Side-chain changes in a minibinder against a HEPN domain protein

The target is a HEPN domain-containing protein from unclassified Acidobacteriota, possibly one domain of a longer chain. Its site is mostly helical, with many acidic side chains and an exposed tryptophan. All structures and binding effects described here are inferred by computation, not observed.

Target sequence: MAKTKKQRVAEARDHLSRAQQQCDQAATDAWEPAEPADCVTKCFYAFENAVVAAAVGVGIAWTKNHVEKARLAKRLFDENKVRTDVSSNLTWLNPVRKDISYGEPGEELANVDLEDLVSDLEAFINEVEELLVSIEEG

Starting binder sequence: MRRVEVKSYNEDPARLRVYRDGELETLFIDLEEYPLDEWHEVEKRGRTYTVRVFVEGDEIAAEEA

Predicted structure:
């Protein structure tokens, strides 16, 4: 049974709301005193949730696999569904997030510009919101 | 003068959502460094934003020159 446009957008907005919540929490972690590990982890998952939101909105299947979500981000960009290719963000963040979860954060975590990361995440969430509005109006 | 969206979370510094060429940028404004009711130039990623943060009723508000 195919989902209606309204059902797809409603499901997509649930994923995007989670992305926005994680983004807001990451923004707090980026500010003094900074919590880099928490910030990066939340940004990684927020990017993924925003990618899934875009995919659901346009009717593209998704999976829980982190590598497949990065490929999905690239597909969305290549098909002009979003203006920013965030597959590179997911690709470099995934190993950093993984190392954090094992208690082994490397030196690369210290080099992350947390405010810029949060800003990039906020901008992408906004792109997906604009996409969903466009689908609703179209 | 353009009104800009201000986001705050857990009473941390203001996050101003500003646009240049259709791109959203988020400015983290430390109000101890950037006093209220004054115009400030803030540089981020090669661009300069002229902003003023002020109180409107019970809320923090902002505008961009």
């Amino acid at each position: 049974m195919a989902k209606t446009k309204k059902q797809r957008v409603a499901e997509a907005r649930d994923h995007l709301s989670r992305a926005q919540q994680q983004c807001d929490q990451a923004a707090t972690d980026a500010w003094e005193p900074a919590e880099p590990a928490d910030c990066v982890t939340k940004c990684f998952y927020a990017f993924e949730n925003a990618v899934v939101a875009a995919a659901v909105g346009v009717g593209i299947a998704w999976t829980k696999n982190h590598v497949e979500k990065a490929r999905l981000a690239k597909r969305l960009f290549d098909e002009n569904k979003v203006r920013t290719d965030v597959s590179s963000n997911l690709t470099w963040l995934n190993p950093v997030r993984k190392d954090i979860s094992y208690g082994e954060p490397g030196e690369e975590l210290a080099n992350v510009d947390l405010e810029d990361l949060v800003s990039d995440l906020e901008a992408f969430i906004n792109e997906v919101e604009e996409l969903l509005v466009s689908i609703e109006e179209g | 003068m353009r009104r800009v969206e201000v986001k705050s979370y857990n009473e941390d510094p203001a996050r101003l959502r500003v646009y240049r060429d259709g791109e959203l940028e988020t400015l983290f404004i430390d109000l101890e460094e950037y006093p209220l009711d004054e115009w400030h130039e803030v540089e981020k990623r090669g661009r300069t934003y002229t902003v003023r943060v002020f109180v409107e009723g019970d809320e923090i508000a902002a505008e961009e020159a």

The 65-residue binder meets the site mainly through its β-strands. Each variant is compared with the baseline, the best design up to that point, which stays in place unless a change is said to be kept.

The first variant, Y9D, replaces a strand 1 tyrosine that rests against the target's Asp24. The predicted takeaway is that binding deteriorates. No reliable bound arrangement emerges, perhaps because a carboxylate here would face another carboxylate.

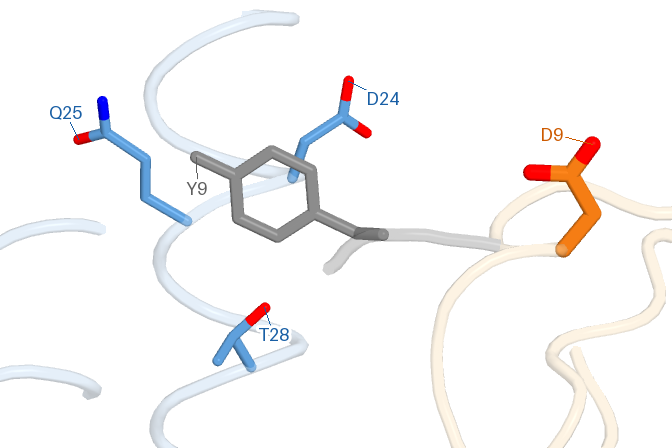
Y9D overlaid on the earlier pose, with the old side chain gray, the new one orange, and target Asp24, Gln25 and Thr28 blue. Only one of the repeated predictions is pictured each time, with dashes for its possible hydrogen bonds; the description keeps to bonds found in a majority of the models.

D12E and R45K alter two loop residues. Asp12 grazes the target's Thr28 and Trp31, while Arg45 forms salt bridges with its Asp116 and Asp120. The modelled complex holds together less tightly than the baseline. Its geometry is uncertain, and although both changes conserve charge, either could be responsible.

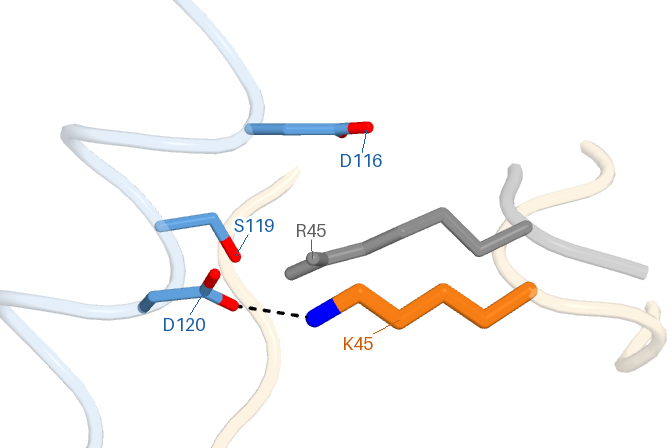
R45K with target Asp116, Ser119 and Asp120.

P13K replaces a strand 2 proline lying against the target's Trp31, and E23R a strand 3 glutamate with no lasting contact. Once both are made, the predicted interaction is strengthened, and the pair is kept. Lys13 still leans on Trp31. Arg23 reaches the target's Glu127 and hydrogen-bonds to its Thr84, despite the like charge of its Arg83 nearby. Added positive charge plausibly suits this acidic surface, though neither change can be credited alone.

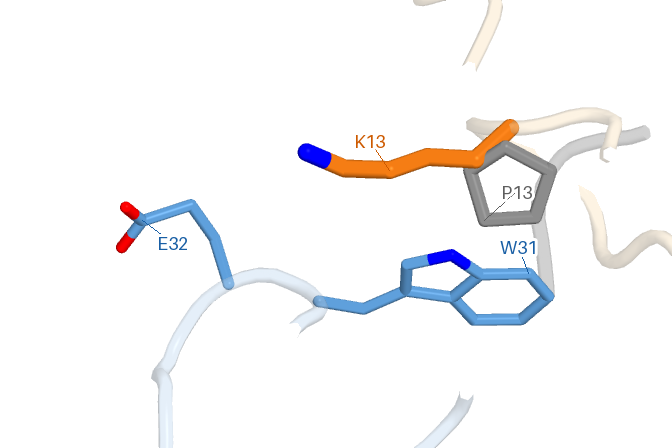
P13K with target Trp31 and Glu32.

Y9D is next made in this baseline, where Tyr9 only brushes the target's Trp31. The change is predicted to be beneficial for binding, and it is kept. Asp9 hydrogen-bonds to Trp31, and the binder's Lys7 gains a salt bridge to the target's Asp24. The reversal suggests that context matters: position 9 now meets an indole donor instead of an acid.

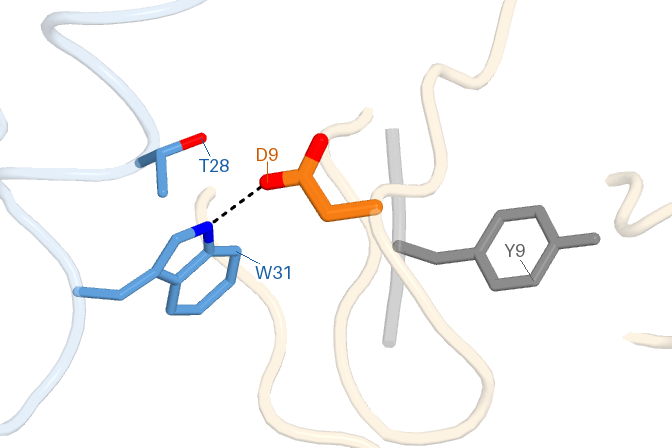
Y9D with target Thr28 and Trp31.

Y19L changes a strand 2 tyrosine in marginal contact with the target's Asn126. In silico, it should lower affinity. Leu19 makes no persistent contact, so the tyrosine's reach or polar tip may be useful even at the fringe.

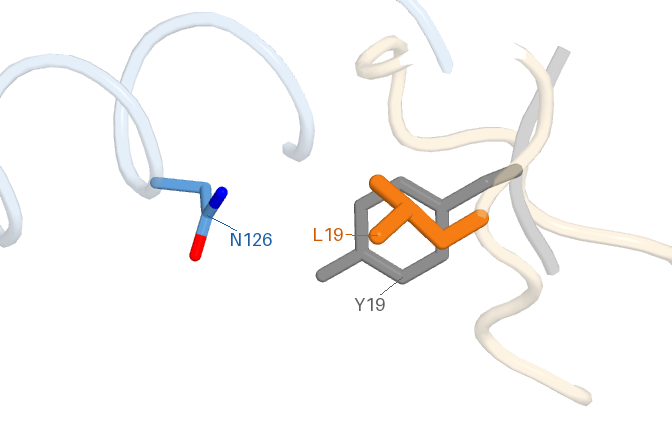
Y19L with target Asn126.

L24M and F28L both lie on strand 3. Leu24 sits against the target's Glu122, Ala123 and Asn126, and Phe28 covers its Ala27, Trp31, Glu115 and Val118. The pair's predicted affinity trails the baseline's by a wide margin. No dependable pose is found. Both replacements are hydrophobic, which suggests that shape matters in at least one of these places.

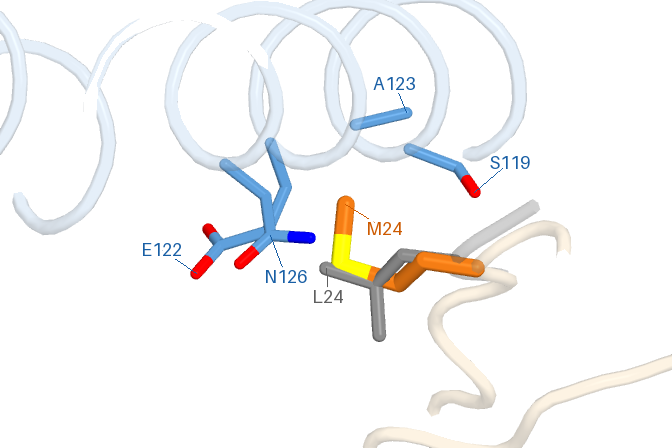
L24M overlaid on the earlier pose, with target Ser119, Glu122, Ala123 and Asn126.

D9I and R23D come together. Asp9 hydrogen-bonds to the target's Trp31, and Arg23 by now pairs with its Asp120 and rests on Ala123. The computed takeaway is that binding deteriorates sharply. The binder's placement becomes uncertain. Isoleucine cannot accept the hydrogen bond and aspartate may repel Asp120, so both are suspects.

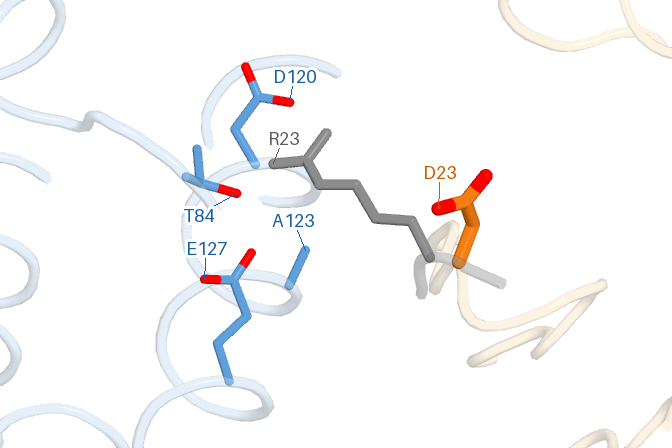
R23D with target Thr84, Asp120, Ala123 and Glu127.

L24G and R45K replace the leucine beside the target's Ala123 and the arginine that engages its Asp116, Ser119 and Asp120. This variant is predicted to bind far less tightly than the baseline. It has no convincing pose. Glycine gives up side-chain packing and lysine offers fewer hydrogen-bond donors, but these effects cannot be separated.

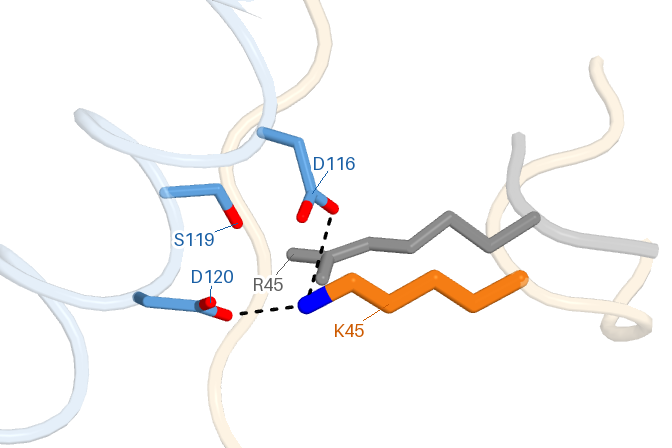
R45K with target Asp116, Ser119 and Asp120.

R45H changes only that loop arginine, with its salt bridges to the target's Asp116 and Asp120. Once it is made, the modelled interaction is severely undermined. No settled arrangement remains. Histidine, shorter and mostly neutral, probably cannot span these acids.

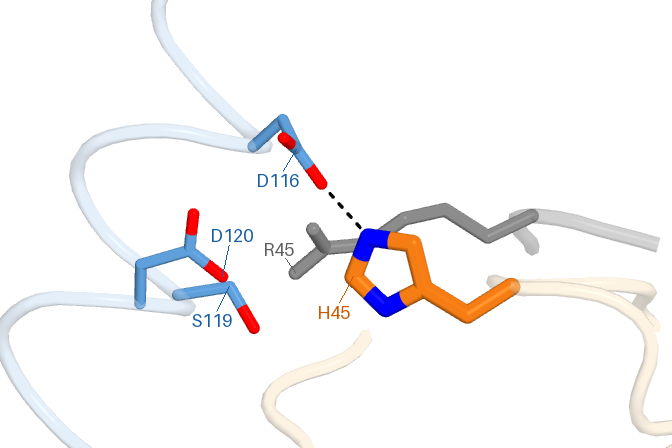
R45H with target Asp116, Ser119 and Asp120.

K13N and R15K fall on strand 2. Lys13 lies on the target's Trp31 and hydrogen-bonds to its Glu32 backbone, while Arg15 pairs with its Asp24 and touches Ala27. Together the changes are expected to be strongly detrimental to binding. The pose is unresolved; lost reach at 13 or the missing guanidinium at 15 could explain this.

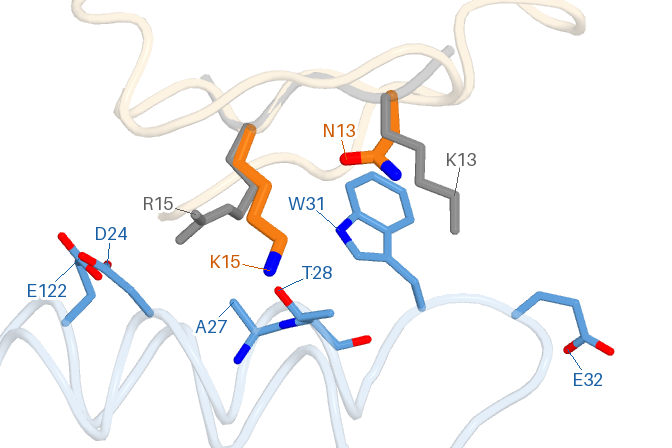
K13N and R15K overlaid on the earlier pose, with target Asp24, Ala27, Thr28, Trp31, Glu32 and Glu122.

F28Y adds a hydroxyl to the ring covering the target's Ala27, Trp31, Glu115 and Val118. In silico, it should lower affinity greatly. Tyr28 loses Ala27 but retains the other partners, and the binder's Asp9 and Lys44 let go of the target's Trp31 and Asp116, respectively. The hydroxyl probably fits this largely nonpolar patch poorly and shifts the binder.

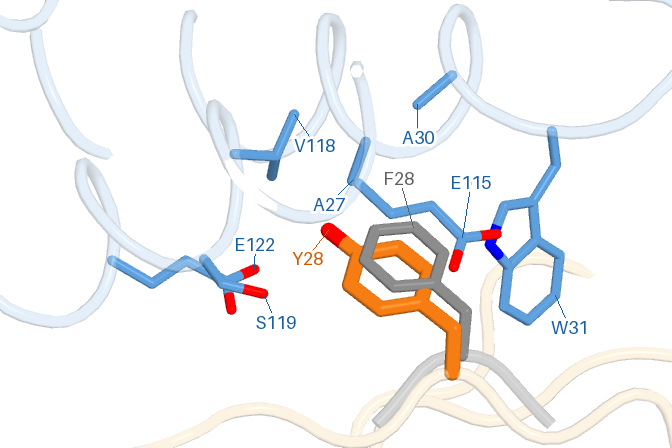
F28Y with target Ala27, Ala30, Trp31, Glu115, Val118, Ser119 and Glu122.

K7F replaces a strand 1 lysine that bridges the target's Asp24 and Glu122, and L24M the leucine beside its Ala123. The computed affinity falls far short of the baseline's. No trustworthy pose appears. Phenylalanine cannot form salt bridges, but methionine may also contribute.

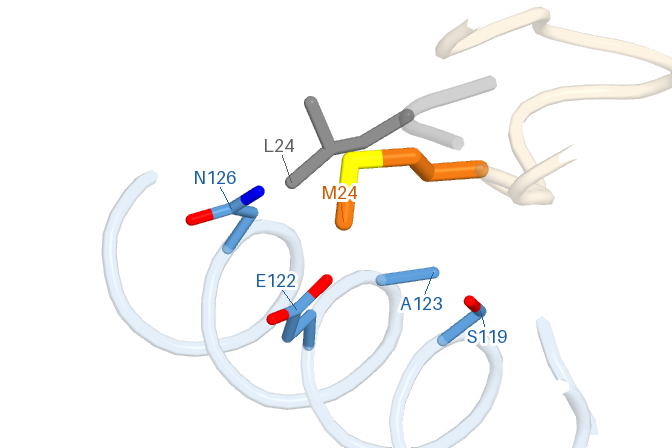
L24M with target Ser119, Glu122, Ala123 and Asn126.

L24S changes only the leucine nestled among the target's Glu122, Ala123 and Asn126. The takeaway is a steep drop in predicted binding. The binder finds no definite position, probably because small, polar serine cannot fill leucine's place on the helix.

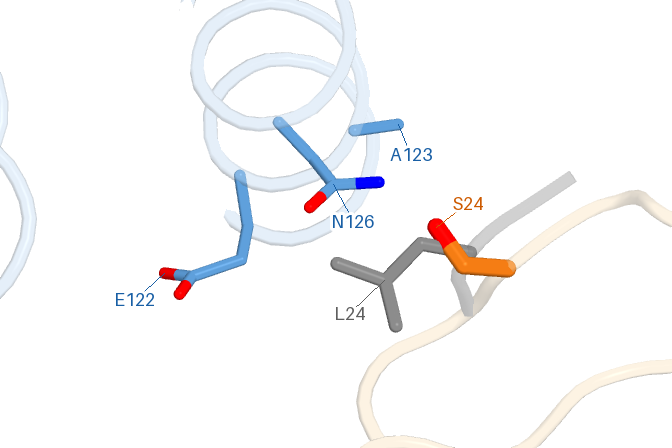
L24S overlaid on the earlier pose, with target Glu122, Ala123 and Asn126.

R45G removes the loop side chain that engages the target's Asp116, Ser119 and Asp120. The modelled complex is much less tight than the baseline. Gly45 makes no stable contact, and the binder's Lys7 and Arg23 lose their salt bridges to the target's Asp24 and Asp120. A new bridge from binder Lys13 to target Glu115 apparently cannot compensate, suggesting that Arg45 steadies the wider interface.

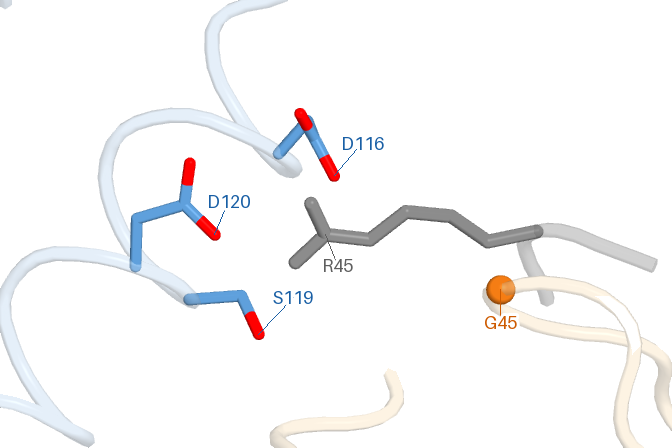
R45G with target Asp116, Ser119 and Asp120.

K13E reverses a charge beside the target's Trp31 and Glu32, and T26Y replaces a strand 3 threonine that touches its Ser119 and makes a backbone hydrogen bond with it. With both in place, the predicted interaction is badly weakened. No clear pose results. Glutamate may be repelled by nearby acids, or tyrosine may crowd a close approach.

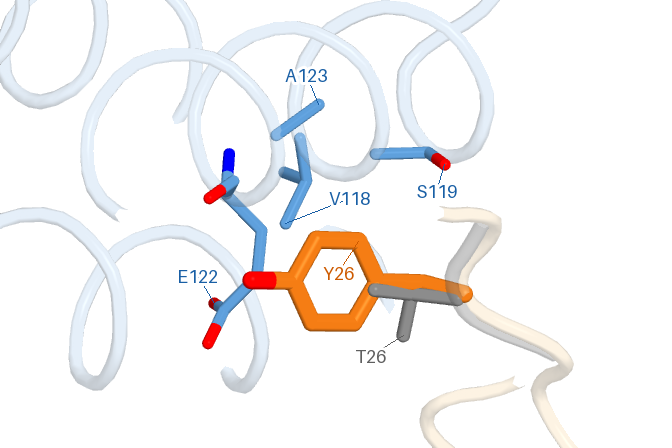
T26Y overlaid on the earlier pose, with target Val118, Ser119, Glu122 and Ala123.

E59G changes a strand 6 glutamate that has no consistent target contact. It is predicted to be highly beneficial for binding, and it is kept. Gly59 also stays clear of the target, while the binder's Arg45 gains a hydrogen bond to the target's Asp116 backbone. The contacts do not explain so large a gain; reduced negative charge or a subtle shift in the fold might.

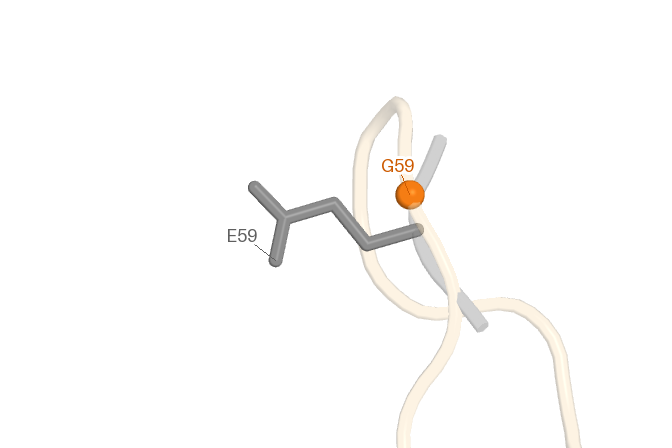
E59G, with no target residue close enough to be drawn.

R17Y replaces a strand 2 arginine hydrogen-bonded to the target's Asn126, and D37N a loop aspartate with no steady partner. In silico, the pair should raise affinity, and both changes are kept. Tyr17 packs against the target's Glu122 and hydrogen-bonds to it, while the binder's Lys7 and Thr26 release that residue. Asn37 forms no lasting contact. Either the tyrosine's fit or the removal of an acid may help.

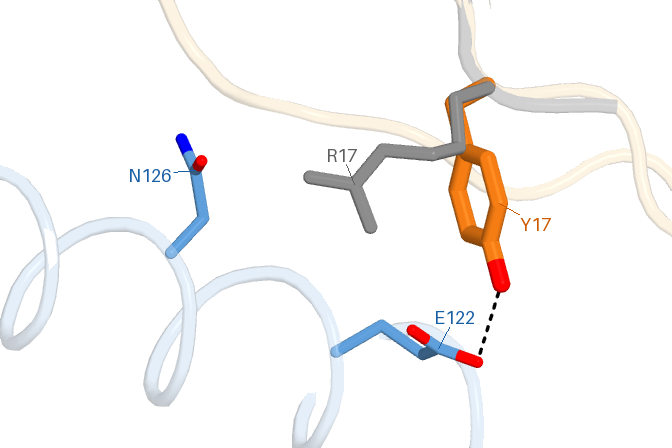
R17Y with target Glu122 and Asn126.

This variant is the best overall. It carries Y9D, P13K, R17Y, E23R, D37N and E59G, has a confidently modelled interface, and is predicted to bind far better than the starting design.

Final binder sequence: MRRVEVKSDNEDKARLYVYRDGRLETLFIDLEEYPLNEWHEVEKRGRTYTVRVFVEGDGIAAEEA

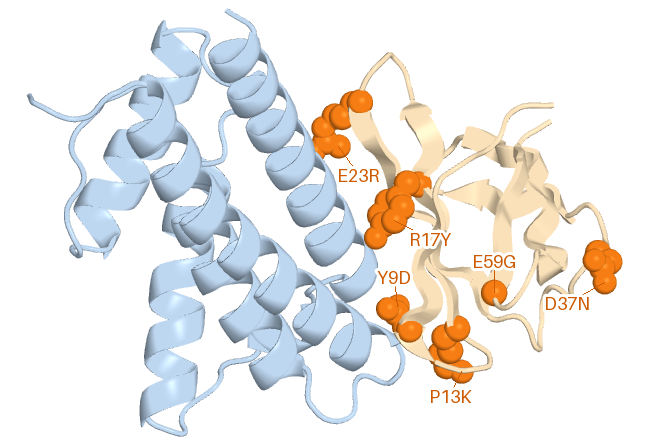
The final complex, with the target pale blue, the binder pale orange, and side chains that differ from the start as orange spheres.

The predictions favor a binder with closely fitted hydrophobic side chains surrounded by positive charge. The firmest evidence is for Phe28 on the target's Ala27, Trp31 and Val118, Leu24 against its Ala123, and Arg45 across its Asp116 and Asp120. Support is less direct for binder Lys7 and Arg15 at target Asp24, Arg23 at Asp120, Lys44 at Asp116, and compact Thr26 at Ser119.

Around the target's Trp31, the models favor Asp9 as a hydrogen-bond acceptor, seen only with Lys13 and Arg23 present. They also favor keeping the binder's Tyr19, glycine at 59 and, as a pair, Tyr17 and Asn37. They argue against a hydroxyl on the ring at 28, a small polar residue at 24, a shorter side chain at 45, and probably any acid pointed at the target's own acids.